The target is a DUF1416 domain-containing protein from an Actinomycetes bacterium.

Target sequence: MCGANPERTQTGDYAITGTVAVDGVRRPGAYVRLLDKDGEFVAESPTSREGSFAFFAAPGDWTVRLILPTGSIDRRTVLTEKGGASVEFAV

Starting nanobody sequence: QVQLQESGGGLVQAGGSLRLSCAASGSTVSDNNMGWYRQAPGKQRELVAVIFRSREHYADSVKGRFTISRDNAKNTVYLQMDSLRPEDTAVYYCNAQKASYTGESYWGQGTQVTVSS

All structures and binding outcomes here are computed predictions, with no measurement behind them.

The first variant, p.Tyr101Val (numbered sequentially along the chain), replaces a CDR3 tyrosine that grazes target Glu40 and Phe41. It is predicted to bind more weakly than the starting design, which remains the running best. No reliable binding pose emerges, and the tyrosine's faint contacts do not explain the loss.

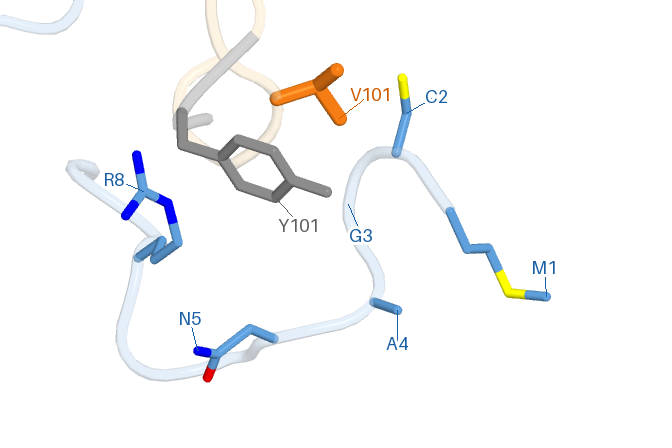
The p.Tyr101Val edit is overlaid on the earlier pose, with the old side chain gray, the new one orange, and target residues including Met1, Asn5 and Arg8 blue. Only one of the repeated predictions is pictured each time, with dashes for its possible hydrogen bonds; the text goes by what most predictions agree on, which may be fewer bonds.

In p.Ala99Asn, an amide is added to a CDR3 alanine that has no lasting contact with the target. The variant scores below the running best. Its placement on the target is uncertain, though one possibility is that the loop accommodates a polar group poorly here.

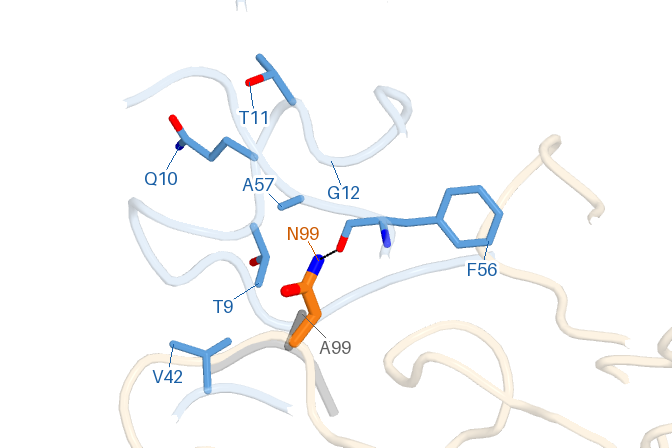
The p.Ala99Asn edit is shown with target Gln10, Thr11 and Val42.

The edit p.Asn33Trp puts a large indole in CDR1, where asparagine only brushes target Phe56. The change is computed to be strongly unfavorable. The model settles on no dependable pose, so there is no sign of the two rings stacking, and tryptophan may be too large for the space.

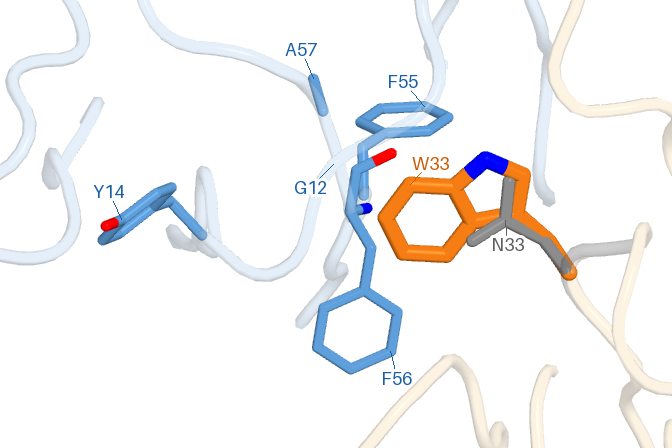
Overlaid on the earlier pose, p.Asn33Trp appears with target Tyr14, Phe55 and Phe56.

Three CDR2 residues change in p.Ile51Gly/p.Phe52Tyr/p.Glu56Thr. Binder Phe52 rests against target Phe56, which the isoleucine and glutamate only skim. This variant is predicted to bind more tightly and becomes the running best. Tyr52 keeps the aromatic contact and also reaches target Thr11 and Gly12, while binder Gly51 and Thr56 stay peripheral. A ring with a polar tip plausibly suits this boundary between an aromatic side chain and a polar loop, but the variant does not separate the three contributions.

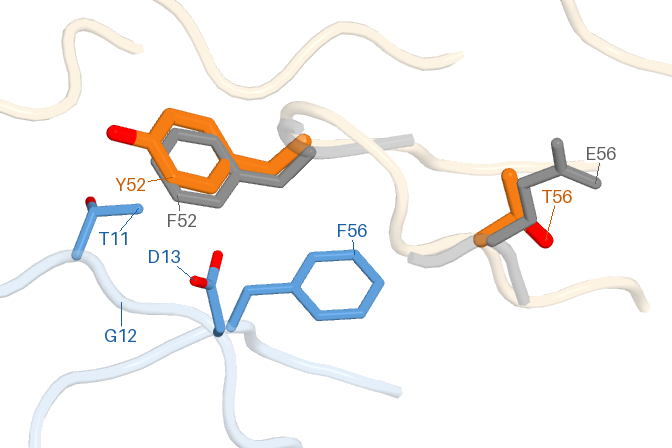
The edits p.Phe52Tyr/p.Glu56Thr are shown with target Thr11, Gly12, Asp13 and Phe56.

The variant p.Gly51Ile/p.Ala99Pro restores isoleucine where glycine grazes target Phe56, and replaces an alanine that now lies against target Thr11 and shares a backbone hydrogen bond with it. It scores far below the running best, and no trustworthy pose results. Proline lacks an amide hydrogen and restricts the backbone, so it could disrupt that bond, although the isoleucine could equally be responsible.

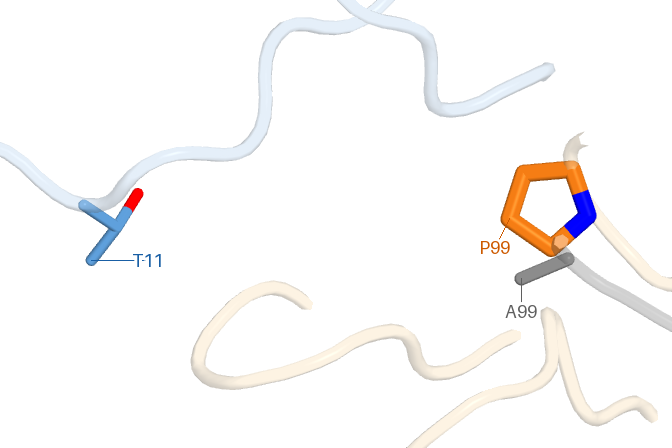
The p.Ala99Pro edit is shown beside target Thr11.

Two glycines gain charged side chains in p.Gly51Arg/p.Gly103Asp. The first lightly touches target Phe56, and the second, in CDR3, skims target Phe41 and Val42. The pair is computed to be unfavorable. The nanobody adopts a different pose, in which Arg51 has no steady partner and Asp103 lies near target Glu50. Repulsion between those carboxylates may contribute, but neither edit can be blamed alone.

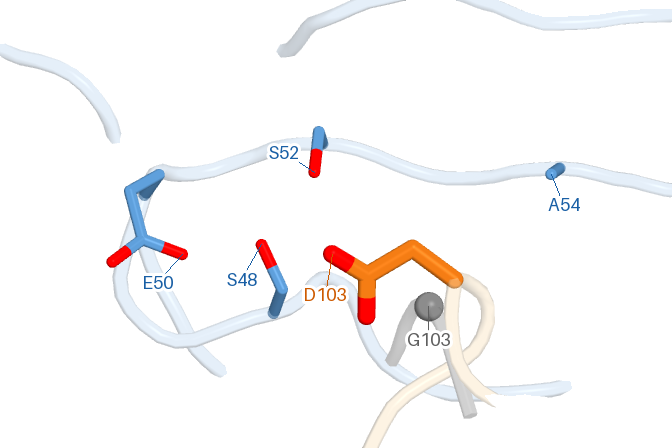
With the old binder laid onto the new pose, p.Gly103Asp appears with target Ser48, Glu50 and Ser52.

The edit p.His57Tyr enlarges a CDR2 ring that sits against target Ala54. The variant is predicted to bind much more tightly and takes over as the running best. Tyr57 retains that contact, extends over target Thr17 and Phe53, and hydrogen-bonds to target Ser52. These residues all lie in strands, and tyrosine probably suits their surface because its ring covers more of it while its hydroxyl reaches a polar partner.

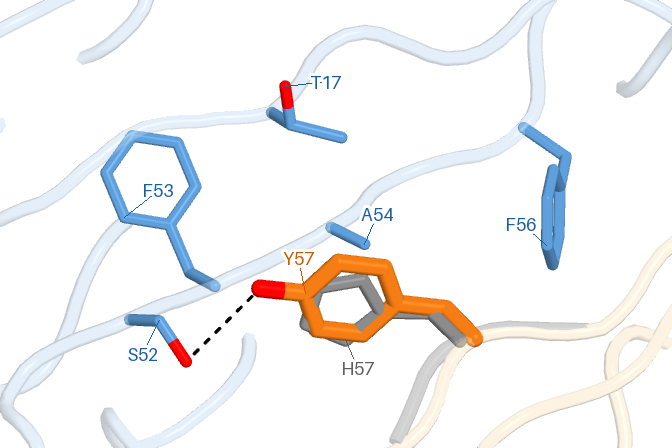
The p.His57Tyr edit is shown with target Thr17, Ser52, Phe53 and Ala54.

Made alone, p.Gly51Ile returns the original side chain to a CDR2 position in marginal contact with target Phe56. The reversal is computed to be strongly unfavorable, and the binding pose becomes uncertain. Glycine therefore matters in this design despite hardly meeting the target. It may permit a backbone shape or close packing that positions binder Tyr52 and Tyr57.

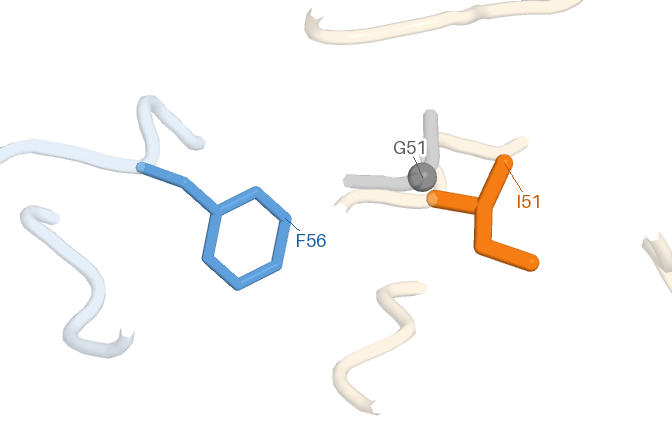
The p.Gly51Ile edit is shown beside target Phe56.

With p.Tyr101Leu, an aliphatic side chain replaces the CDR3 tyrosine. In the running best, that residue lies against target Arg8, Gln10, Val42 and Trp62 and has a backbone hydrogen bond with the arginine. The variant is predicted to bind far more weakly. Leu101 merely brushes target Gln10, Asp36 and Phe41. Leucine seems to offer little in place of the lost packing, and a new contact between binder Tyr57 and target Phe56 does not compensate.

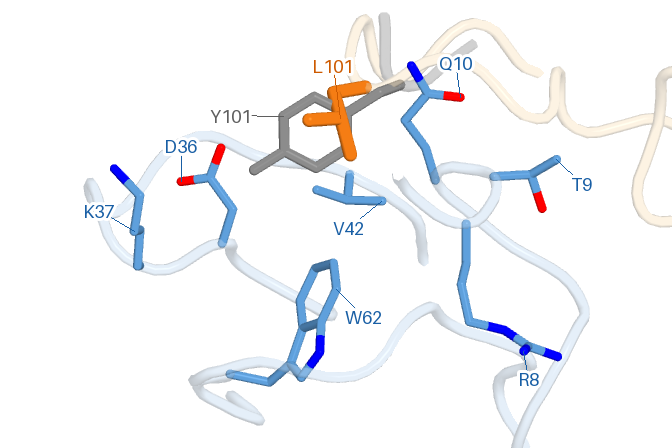
The p.Tyr101Leu edit is shown with target Arg8, Gln10, Asp36 and Trp62.

The variant p.Thr56Ile/p.Gln97Met removes two polar groups. Binder Thr56 only skims target Phe56, whereas Gln97, in CDR3, rests on target Ala43 and hydrogen-bonds to the backbone of target Glu44. The result scores well below the running best. Met97 keeps the packing but loses the bond, Ile56 stays peripheral, and binder Tyr57 again gains contact with target Phe56. The missing bond is the likeliest cause, since methionine has no side-chain donor, though the edits are not separated.

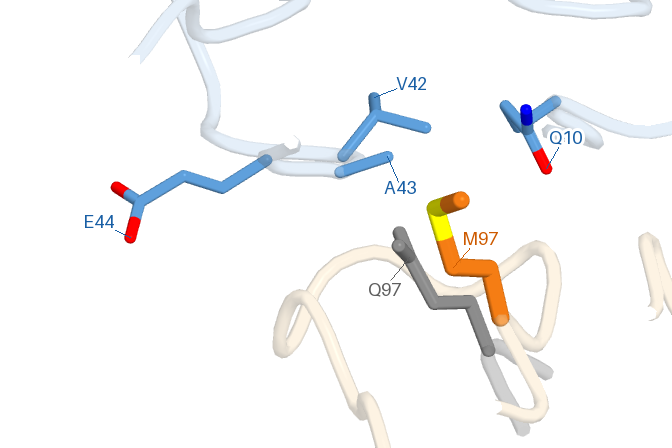
The p.Gln97Met edit is shown with target Val42, Ala43 and Glu44.

In p.Gly103Val, a branched hydrophobic side chain is added where CDR3 grazes target Phe41 and Val42. The edit is computed to be highly unfavorable. No pose is firm enough to reveal new contacts. Valine branches immediately beside the backbone, which may interfere with the shape the loop needs.

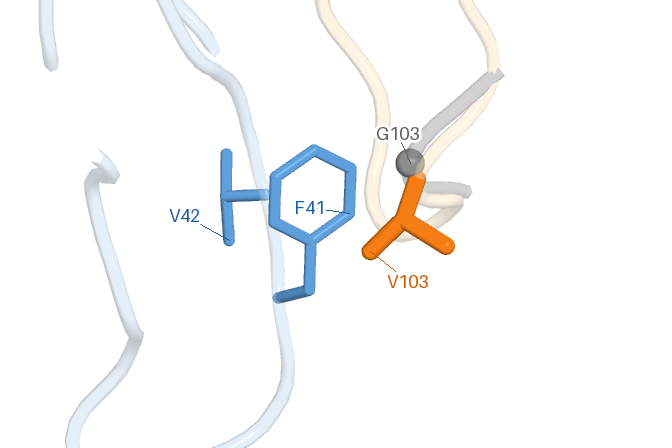
Overlaid on the earlier pose, p.Gly103Val appears with target Phe41 and Val42.

The edit p.Ala99Ser adds a hydroxyl to the CDR3 alanine, which at this stage only brushes target Gln10 and Thr11. This variant is predicted to bind much more weakly than the running best and cannot be placed reliably. The contacts do not explain so large an effect, although serine and asparagine together suggest that polar side chains fit poorly here.

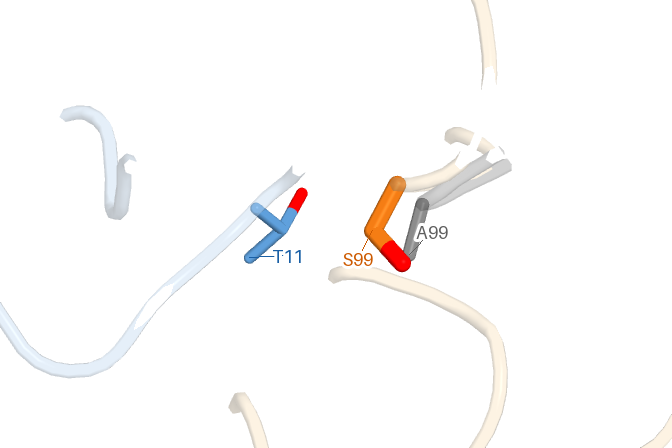
Overlaid on the earlier pose, p.Ala99Ser appears beside target Thr11.

A flexible, positively charged side chain enters CDR2 with p.Tyr57Lys, replacing the ring that covers target Thr17, Phe53 and Ala54 and bonds to target Ser52. It scores far below the running best, with no well-defined pose. Lysine can donate hydrogen bonds but has no flat face, which supports the idea that this patch favors a broad ring.

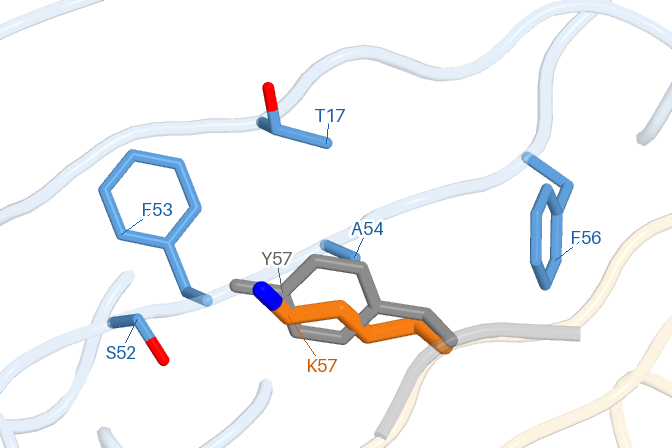
Overlaid on the earlier pose, p.Tyr57Lys appears with target Thr17, Ser52, Phe53 and Ala54.

The same exchange in CDR3, p.Tyr101Lys, removes the ring that meets target Arg8, Gln10, Val42 and Trp62. It is computed to be favorable, and the variant becomes the running best. Lys101 makes only glancing contact with target Asp36 and Phe41. Elsewhere, binder Tyr52 loses touch with target Thr11 and Gly12, and binder Arg55 loses its hydrogen bond to the backbone of target Asp13. These contacts do not account for the gain. Loose attraction to target Asp36 is one possibility, and would distinguish lysine from valine and leucine.

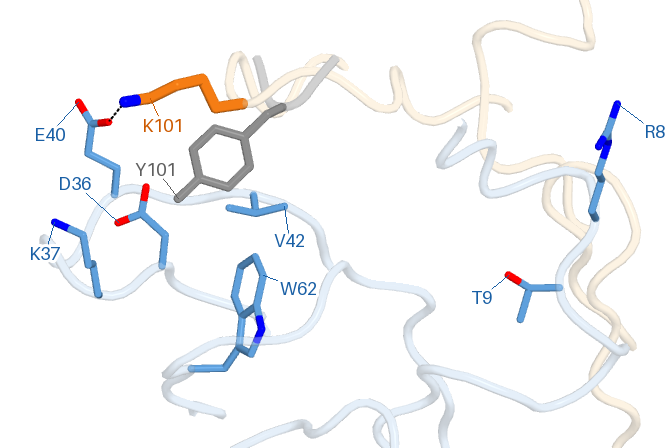
The p.Tyr101Lys edit is shown with target Arg8, Asp36, Glu40 and Trp62.

On its own, p.Gln97Ile replaces the glutamine that lies against target Ala43 and bonds to the backbone of target Glu44. The variant is predicted to bind far more weakly. Like methionine, Ile97 preserves the packing and gives up the hydrogen bond. This single edit strengthens the inference that the amide fastens CDR3 to the target strand in a way that hydrophobic contact cannot.

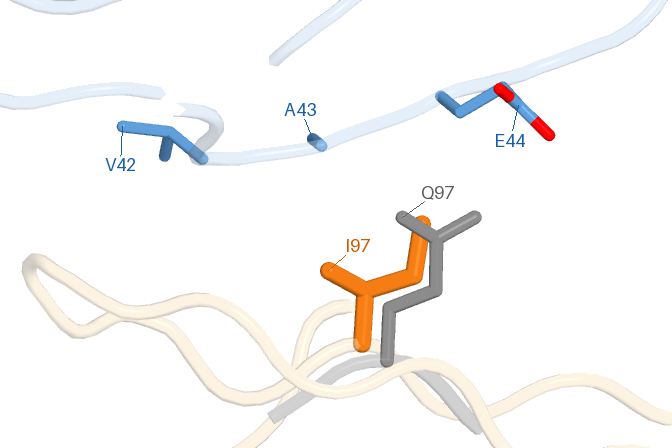
The p.Gln97Ile edit is shown with target Val42, Ala43 and Glu44.

The variant p.Val50Leu/p.Thr56Leu/p.Lys101His alters both CDR2 and CDR3. Binder Val50 presses against target Phe56, binder Thr56 skims the same ring, and Lys101 brushes target Asp36 and Phe41. The combination scores below the running best. Leu50 adds contact with target Ala54, Leu56 remains marginal, His101 has no lasting partner, and binder Arg55 regains its bond to target Asp13. Losing the lysine's charge or crowding CDR2 might outweigh the added contacts, but the cause is unresolved.

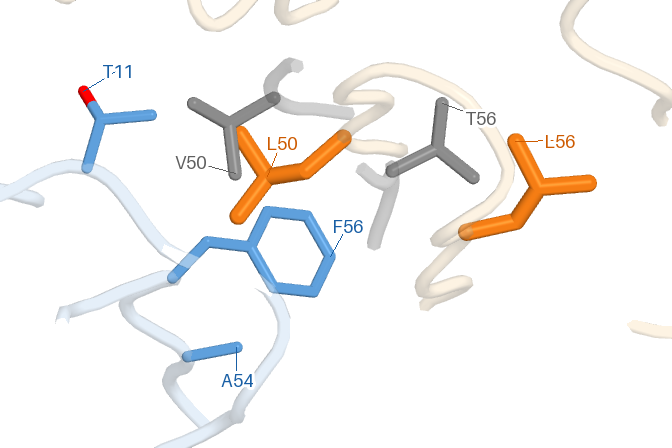
The edits p.Val50Leu/p.Thr56Leu are shown with target Thr11, Ala54 and Phe56.

In p.Arg55Gln/p.Gly103Leu, the outgoing residues are a CDR2 arginine resting on target Phe56 and the CDR3 glycine that grazes target Phe41 and Val42. The variant is predicted to bind more tightly and is carried forward as the running best. Gln55 lies against target Asp13 and Phe56 and hydrogen-bonds to the aspartate's backbone. Leu103 covers target Phe41, Val42 and Ala43, and its backbone hydrogen-bonds to that of Phe41. Leucine branches farther from the backbone than valine, which may let it reach this hydrophobic patch without straining the loop. Either edit, or both, could supply the gain.

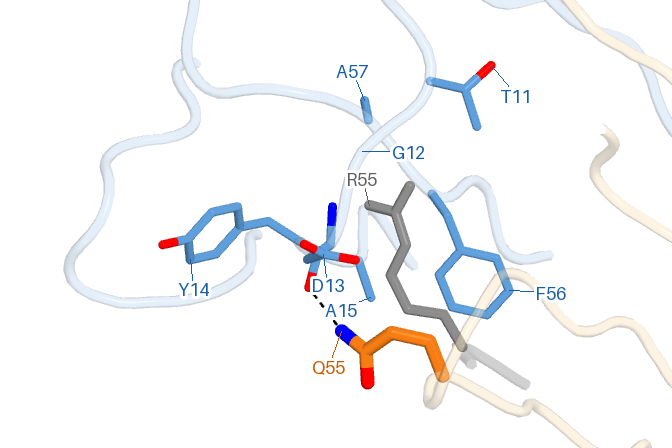
The p.Arg55Gln edit is shown with target Gly12, Asp13, Tyr14 and Phe56.

Two CDR3 side chains grow in p.Gln97Tyr/p.Ala99Leu. The glutamine bonds to the backbone of target Glu44, and the alanine now sits against target Val42. Together the edits are computed to be strongly unfavorable, and the model finds no convincing pose. Loss of the amide and crowding against the target strand are both plausible causes.

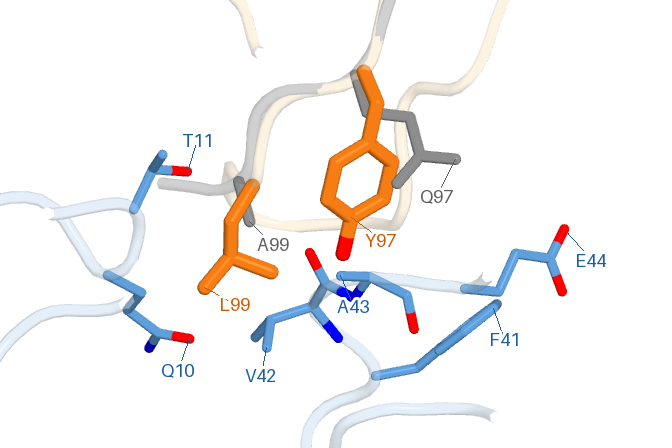
Overlaid on the earlier pose, p.Gln97Tyr/p.Ala99Leu appears with target Val42, Ala43 and Glu44.

The best design overall carries p.Ile51Gly/p.Phe52Tyr/p.Arg55Gln/p.Glu56Thr/p.His57Tyr/p.Tyr101Lys/p.Gly103Leu. It is predicted to bind far more tightly than the starting nanobody, and its interface is modelled with confidence.

Final nanobody sequence: QVQLQESGGGLVQAGGSLRLSCAASGSTVSDNNMGWYRQAPGKQRELVAVGYRSQTYYADSVKGRFTISRDNAKNTVYLQMDSLRPEDTAVYYCNAQKASKTLESYWGQGTQVTVSS

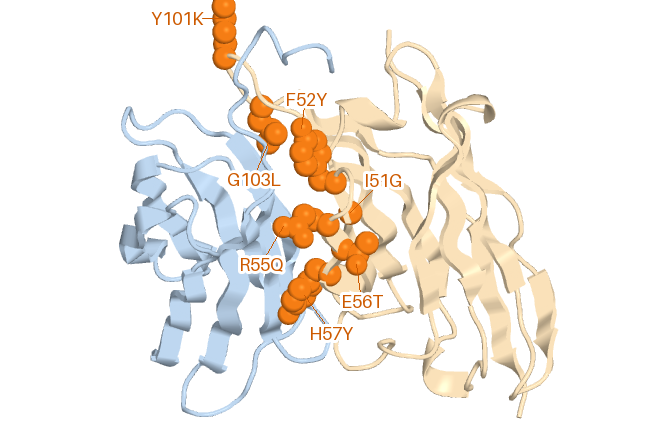
The whole final complex is shown with the target pale blue, the binder pale orange, and the side chains that differ from the start as orange spheres.

Against this target, the predictions favor a CDR2 that covers the strand surface from target Ser52 to Phe56. The clearest preference is for tyrosine at binder position 57, where it supplies both a ring and a hydrogen bond. Binder Val50, Tyr52 and Gln55 gather around target Phe56, binder Arg53 forms a salt bridge with target Asp13, and glycine is preferred at binder position 51. The unedited framework holds the neighboring surface: binder Leu47 pairs its backbone with target Thr47, binder Glu46 forms a salt bridge with target Arg49, and binder Asp60 and Ser61 hydrogen-bond to target Glu50.

In CDR3, the predictions favor glutamine at 97 for its bond to the backbone of target Glu44, a small nonpolar alanine at 99, and lysine at 101. Leucine at 103 appears to suit target Phe41 to Ala43, though it is tested only alongside another edit. They disfavor tryptophan at binder position 33, isoleucine at 51, lysine at 57, hydrophobic replacements at 97, polar ones at 99, aliphatic ones at 101 and valine at 103. Several of these sensitive positions hardly touch the target, so a sparse contact is no assurance that a residue is free to change.